# Fitting a minibinder to a cyanobacterial NYN domain

The starting design is an 87-residue minibinder that lays two helices and their connecting loop against an NYN domain-containing protein from Cyanophyceae. Nothing here has been made or tested: both structures and binding effects are computed.

Target: MTSSTSKQVPGPSQFTVAVFADGQNVNLFKHTSAIATMISRFSDKFCLYAYHHWRKISVKKEIKLQRYNWRCIDVPITSKNGLDQRLMQDFYHLCQFWQPDVLVLVTNDGDFAPIVKEQLTMGRQVKILGYKGKISKKLTQLLPNDIYFIEDLYQDEELPKAA

Starting design: QRDESSELFEKLYEKMKKRFDEIYDKLEDYDKDDFSDEIQDDLYEFLDLYQQFLDAYRLGAYMSDDEVEKMFEEFEKIFEKILKQLQ

The two are predicted to dock like this:
């Protein structure tokens, strides 16, 4: 039942966002600051989780992401699909003490479709950020209005073409 | 405004961010990634402590002043150890 008060619209500081990024699927080194900037325009209360084989890459690259407030979660190479499993486990653990209003998955991978469907059934907002033309149909069919493109984070000015 | 415990947490977080930026700047000046195993382990511990603080700060976690001060002391110890190793 909606209140007759001033029709409260959540501002950025009231809307909580959890961002889980699949570093094996999306180039996080290239897009870290752009994604964080986009999220910060959306919400003042957010967390950023970046999953990769960080211990096999370099501490210098990891610290660059952490400068943009990303938490870098190391996943050992030895487990096929271990990144997906760890990401989902971490999200469920987070939900035990912090219920984000929005889950953002940075991935193209349709293997996340089951958790997306589950979260939508529970009433949570879910958004996908991935590459144009690469995002699995399993995801786009579940989220027809909540698919976003990494290419759109970089609004390159196109030079006008003579007509 | 926030209560005094929130104010301490914010002040120590800002100090931790300064320490983080100092390490970041030193690592940017390194041309190579050939750190000893001990330096790498210390850097990962430093980054993990910073991430724990960042999560608590961002999520609005409730921490007592004693807990915040103890985390900061551990962070300062590893920061100083790294600085000595990166001379």
């Amino acid at each position: 039942m909606t209140s007759s008060t001033s029709k409260q619209v959540p501002g950025p500081s009231q809307f909580t966002v959890a961002v889980f990024a699949d570093g094996q699927n999306v180039n996080l080194f290239k897009h870290t600051s752009a994604i964080a900037t986009m999220i910060s325009r959306f919400s003042d209360k957010f967390c950023l989780y970046a999953y990769h084989h960080w211990r096999k890459i370099s501490v210098k690259k990891e610290i660059k992401l952490q400068r943009y407030n990303w938490r870098c979660i190391d996943v050992p190479i030895t487990s096929k699909n271990g990144l997906d499993q760890r990401l989902m486990q971490d999200f469920y653990h987070l939900c035990q003490f912090w219920q984000p209003d929005v889950l953002v998955l940075v991935t193209n991978d349709g293997d996340f479709a089951p958790i997306v469907k589950e979260q939508l059934t529970m009433g949570r907002q879910v958004k996908i950020l991935g590459y144009k033309g690469k995002i699995s149909k399993k995801l786009t069919q579940l989220l027809p209005n909540d698919i976003y493109f990494i290419e759109d984070l970089y609004q390159d000015e196109e030079l006008p073409k003579a007509a | 405004q926030r209560d005094e415990s929130s104010e301490l947490f914010e002040k120590l977080y800002e100090k931790m961010k300064k320490r983080f930026d100092e390490i970041y700047d030193k690592l940017e000046d390194y041309d190579k990634d050939d750190f000893s195993d001990e330096i790498q382990d210390d850097l990962y511990e430093f980054l993990d402590l910073y991430q724990q603080f960042l999560d608590a700060y961002r999520l609005g976690a409730y921490m007592s002043d004693d807990e915040v001060e103890k985390m900061f002391e551990e962070f300062e110890k590893i920061f100083e150890k790294i600085l000595k190793q990166l001379q």

The binder's Phe20, Tyr24 and Leu27 (helix 1) and Leu47 (helix 2) gather around Ile63 on a target helix. Nearby, binder Phe35, Leu43 and Tyr44 cover target Val59. Further along helix 2, Asp55 pairs with target Arg71, and Leu59 rests on target Cys47 and Trp98. Every mutant is built on, and compared with, the best design so far.

## The edges of the interface

How does the E28M substitution alter the interaction between binder and target? The predicted interaction is enhanced. In helix 1, Glu28 forms a salt bridge with target Lys64, whereas Met28 lies against both Lys60 and Lys64. Lysine has a long hydrocarbon stem, and covering it may be worth more than an exposed charge pair. Although binder Gln51 loses its hydrogen bond to the backbone of target Cys72, this mutant becomes the best design so far.

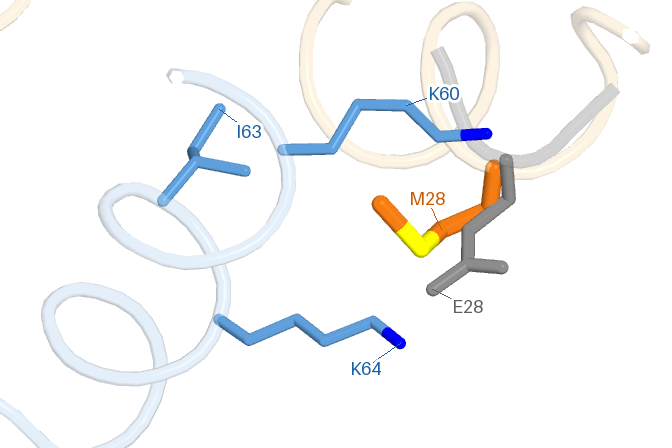
E28M beside target Lys60, Ile63 and Lys64, with the old side chain gray, the new one orange and target residues blue. The close-ups each come from a single predicted structure, whose polar contacts are dashed; some don't hold up in repeat predictions, and the text doesn't count them.

Suppose R58N is introduced: what happens to binding? Probably little change at all. Arg58, in helix 2, donates a hydrogen bond to the backbone of target Phe46, while the shorter Asn58 finds no lasting partner. Binder Gln51 regains its bond to target Cys72, which may compensate. Arg58 stays.

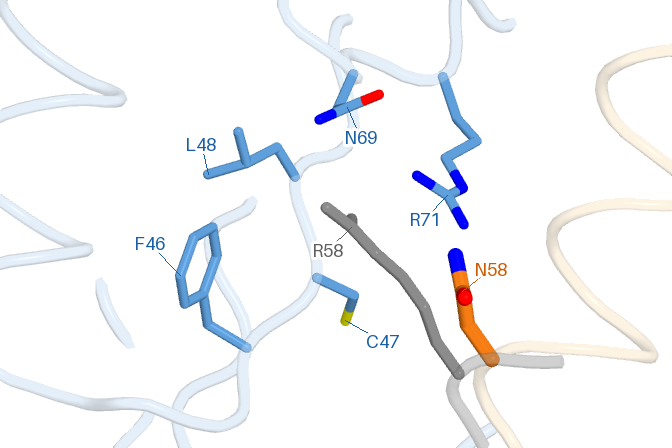
R58N near target Phe46, Cys47, Asn69 and Arg71.

## Around target Val59 and Ile63

How would you describe the impact of F20Y + D33N + L47F on binding? Negative, the model predicts. Phe20 lies against target Ile63, Gln66 and Arg67, and Tyr20 trades that packing for a hydrogen bond to Gln66. In the loop, Asn33 replaces a salt bridge to target Lys60 with a hydrogen bond. Phe47 reaches target Val59 but leaves Glu62. Binder Tyr24 and Met28 also lose some lysine contact. Poorer packing along helix 1 is a plausible cause, though this mutant cannot separate the three mutations, and it is set aside.

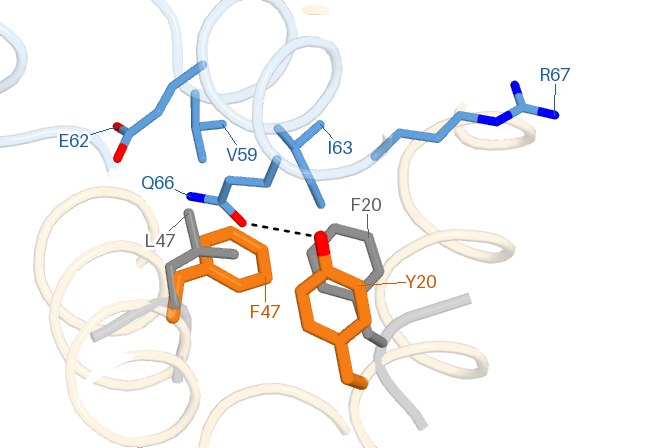
L47F and F20Y with target Val59, Glu62, Ile63, Gln66 and Arg67.

How does F20E + Q40L + L47Y alter the interaction? It is greatly diminished in the prediction. Glu20 forms a salt bridge with target Arg67 but gives up the ring's packing. Leu40, in helix 2, reaches target Val59, where Gln40 has no stable contact, while binder Leu43 loses its hold there. Tyr47 keeps target Ile63 and Gln66 but not Glu62, and binder Asp33 loses its salt bridge to Lys60. Putting a charge and a hydroxyl beside a nonpolar patch may be costly. None of these mutations is kept.

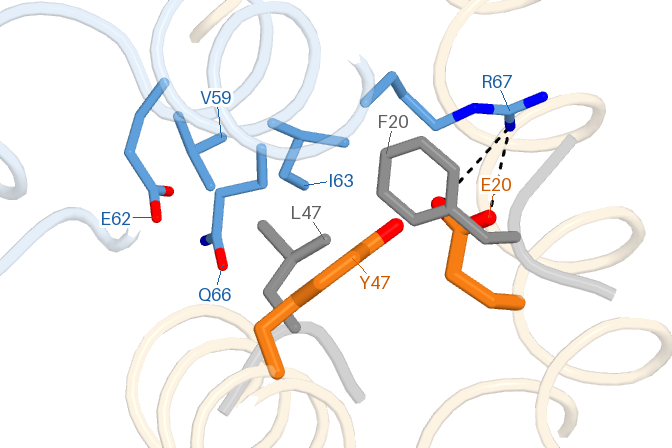
L47Y and F20E with target Val59, Glu62, Ile63, Gln66 and Arg67.

## Toward the target's strands and Trp98

Suppose L59F is introduced: how does binding respond? It is expected to stay about the same. Phe59, in helix 2, keeps leucine's contact with target Trp98 and swaps Cys47 for Leu94, while binder Tyr62 comes to touch target Phe97. Either hydrophobic side chain seems to suit this spot, and Leu59 remains.

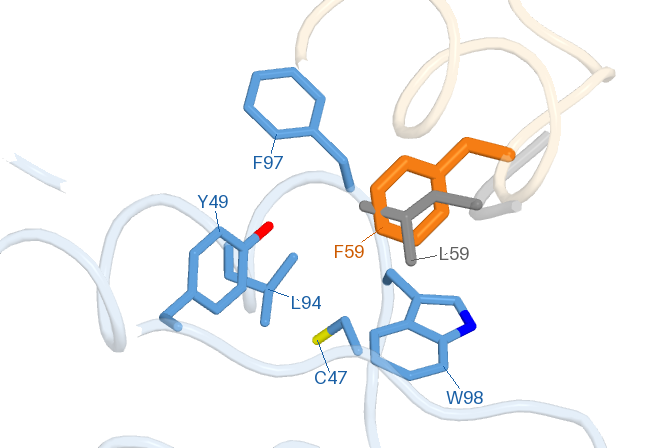
L59F among target Cys47, Tyr49, Leu94, Phe97 and Trp98.

What is the impact of K17D + Q51I + D55Y? Negative, by prediction. Position 17 in helix 1 has no settled contact as either residue. In helix 2, Ile51 still touches target Arg71 but loses glutamine's packing and hydrogen bond with Gln66. Tyr55 lies against target Tyr49 and Arg71, giving up aspartate's salt bridge to that arginine. The lost polar pairings may matter, but no single mutation can be blamed, and all are dropped.

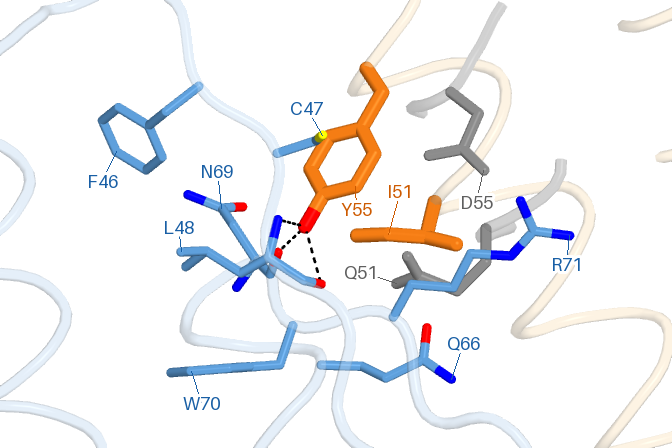
D55Y and Q51I near target Gln66, Asn69, Trp70 and Arg71.

## The face of helix 1

How does F20Y on its own alter the interaction? The computed interaction is diminished. Tyr20 keeps the packing on target Ile63 and Arg67 and hydrogen-bonds to the Ile63 backbone, but loses Gln66. A hydroxyl must shed water to enter an interface, and its new bond may not repay that cost. This fits both earlier mutants with a polar group here, and Phe20 is retained.

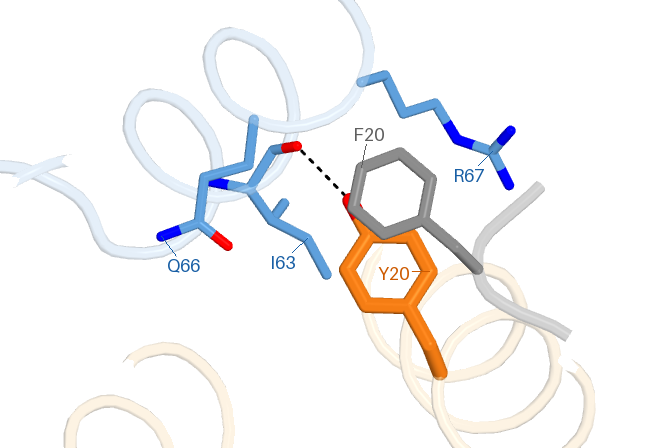
F20Y against target Ile63, Gln66 and Arg67.

Suppose I23Q is introduced: what happens to binding? It is predicted to weaken sharply. Ile23 only grazes target Ile63, Gln23 makes no persistent contact, and binder Asp33 loses its salt bridge to target Lys60. These contacts hardly explain so large an effect. Ile23 may support the binder's own core and so position its neighbors, and it stays.

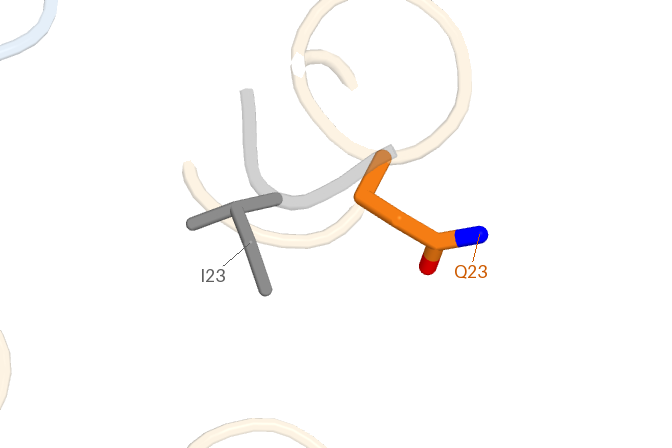
I23Q, with the old binder laid onto the new pose and no target residue close enough to draw.

How would you describe the impact of D21Q + Y24F + Y50F? Negative, according to the model. Position 21 only brushes target Arg67 before and after, as does position 50 with target Gln66. Phe24 packs on target Ile63, Lys64 and Arg67 just as Tyr24 does. The mutant removes a charge and two hydroxyls, but its contacts do not account for the result. It is not carried forward.

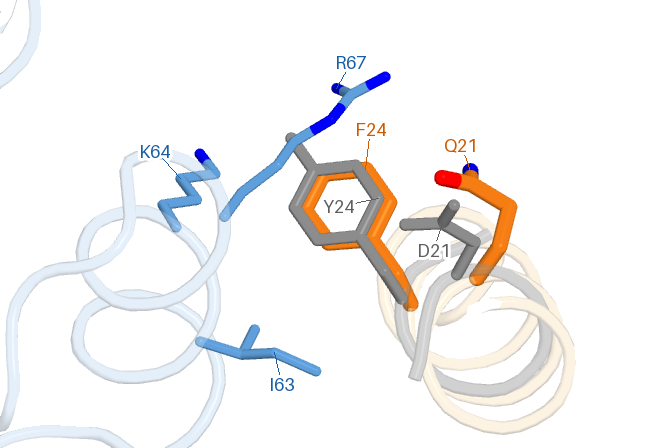
Y24F and D21Q beside target Ile63, Lys64 and Arg67.

## The binder's loops

How does Y62P alter the interaction? The modelled interaction is enhanced. In the loop after helix 2, Tyr62 has no consistent contact, while Pro62 settles against target Phe97. Proline packs well on aromatic rings and restricts the backbone, which may steady this end of the binder. Binder Gln51 and Asp55 also gain hydrogen bonds to the target's Cys72 backbone and Tyr49, respectively. This mutant, carrying E28M + Y62P, is now the best design so far.

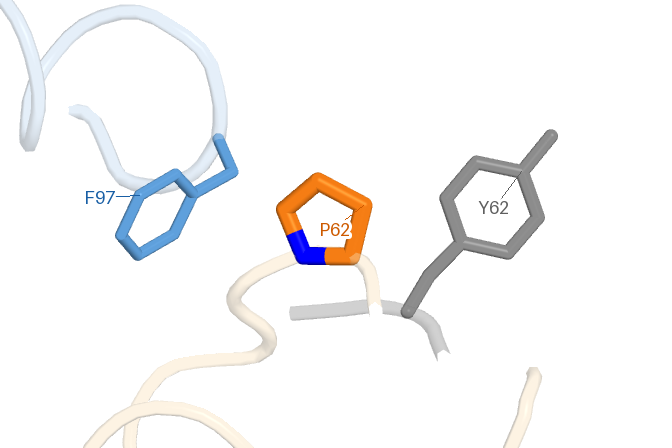
Y62P beside target Phe97, with the old binder laid onto the new pose.

Suppose K32E is introduced: what becomes of binding? Little change is predicted. Lys32, in the loop between the helices, scarcely reaches target Lys60. Glu32 packs along target Ser58, Val59 and Lys60, hydrogen-bonding to the serine and to the backbone of the other two. Carboxylates suit the start of a helix, but binder Phe35 loses contact with Lys60 and Gln51 its packing on Cys72, perhaps offsetting the gain. The best design so far is unchanged.

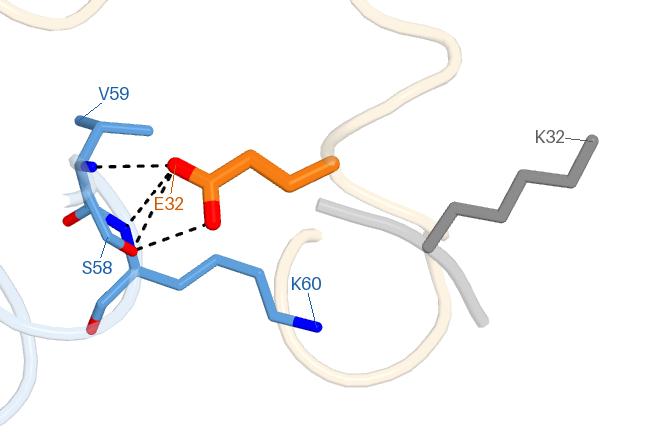
K32E next to target Ser58, Val59 and Lys60.

## Helix 2 and the loop leading into it

What is the impact of Q51N on binding? Negligible, most likely, going by the model. Gln51 touches target Gln66, Arg71 and Cys72 and bonds to the Cys72 backbone. The shorter Asn51 hydrogen-bonds to Gln66 instead and still touches Arg71. Either amide seems able to find a partner, and Gln51 stays.

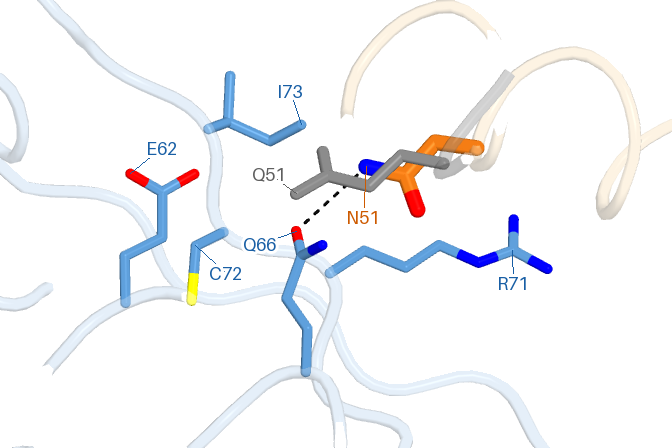
Q51N near target Gln66, Arg71 and Cys72.

How does Y44Q alter the interaction? The prediction leaves it essentially unaltered. Tyr44 lies against target Arg55, Val59 and Glu62 and bonds to the Trp54 backbone. Gln44 keeps only the Arg55 packing and hydrogen-bonds to Glu62. The ring appears dispensable in these largely polar surroundings, but with no gain, Tyr44 is retained.

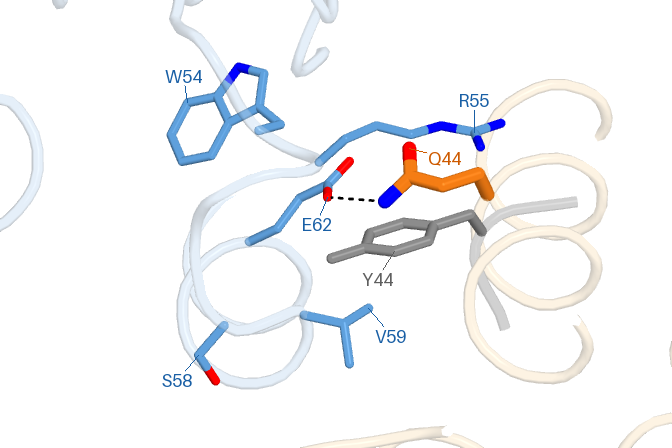
Y44Q among target Trp54, Arg55, Val59 and Glu62.

Suppose Y30H + K32E + L47F is introduced: what happens to binding? It is predicted to improve. His30 preserves the loop's backbone hydrogen bond to target Lys60. Glu32 reaches target Ser58 and Lys60 and bonds to the Val59 backbone. Phe47 adds target Val59 to leucine's contacts with Glu62, Ile63 and Gln66. Binder Leu27 and Tyr44 lose their hydrogen bonds to the target. The larger ring may fill the patch better, yet L47F also appears in an earlier, poorer mutant and K32E alone changes little, so the credit belongs to the combination. It becomes the best design so far.

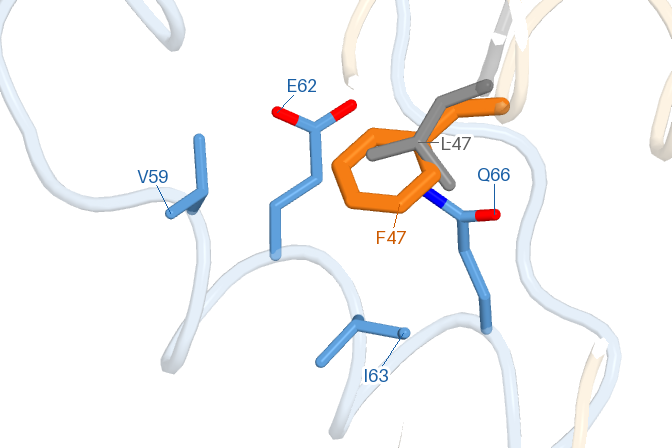
L47F against target Val59, Glu62, Ile63 and Gln66.

How would you describe the impact of F47M + L54Y + D55Y? Negligible, in the prediction. Met47 touches the same target residues as Phe47. Tyr54 packs against and hydrogen-bonds to target Asn69, which Leu54 hardly reaches. Tyr55 exchanges the Arg71 salt bridge and Tyr49 hydrogen bond for packing on target Cys47, Tyr49 and Arg71, plus bonds to the Leu48 and Asn69 backbone. Binder Phe35 and Leu59 lose contact with Lys60 and Cys47, respectively. Gains and losses may cancel, and the mutant is not adopted.

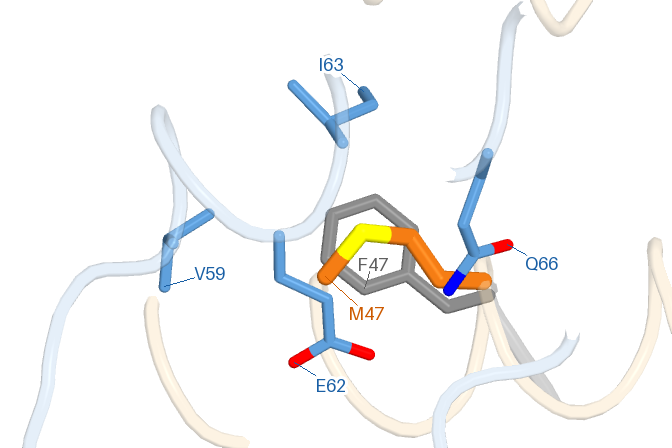
F47M against target Val59, Glu62, Ile63 and Gln66.

## What this target wants from a binder

The best design overall carries E28M + Y30H + K32E + L47F + Y62P. It is predicted to bind far better than the start, with a confidently modelled interface.

Final design: QRDESSELFEKLYEKMKKRFDEIYDKLMDHDEDDFSDEIQDDLYEFFDLYQQFLDAYRLGAPMSDDEVEKMFEEFEKIFEKILKQLQ

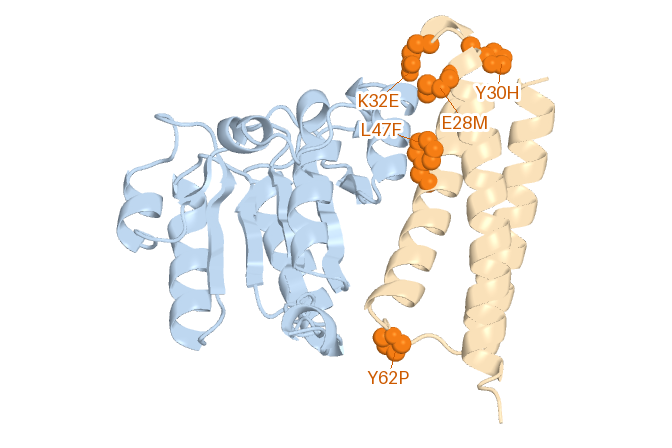
The whole final complex, with the target pale blue, the binder pale orange and side chains that differ from the start as orange spheres.

The predictions favor hydrophobic cover over target Val59 and Ile63, supplied by binder Phe20, Tyr24, Leu27, Phe35, Leu43 and Phe47, with Ile23 close by. They also favor methionine at binder position 28, along target Lys60 and Lys64, and proline at 62, against target Phe97. Phe47 is favored in company with His30 and Glu32, which hold the loop at target Ser58 to Lys60.

Elsewhere the models allow more freedom: tyrosine or glutamine at binder position 44, either amide at 51, leucine or phenylalanine at 59, and arginine or asparagine at 58. Asp55 pairs with target Arg71 and Tyr49, and neither mutant with tyrosine there comes out ahead.

The predictions argue against adding a polar group at binder position 20 or making 23 polar. They also caution against judging a mutation by its new contacts alone, since several mutants gain hydrogen bonds or salt bridges without any gain in predicted binding.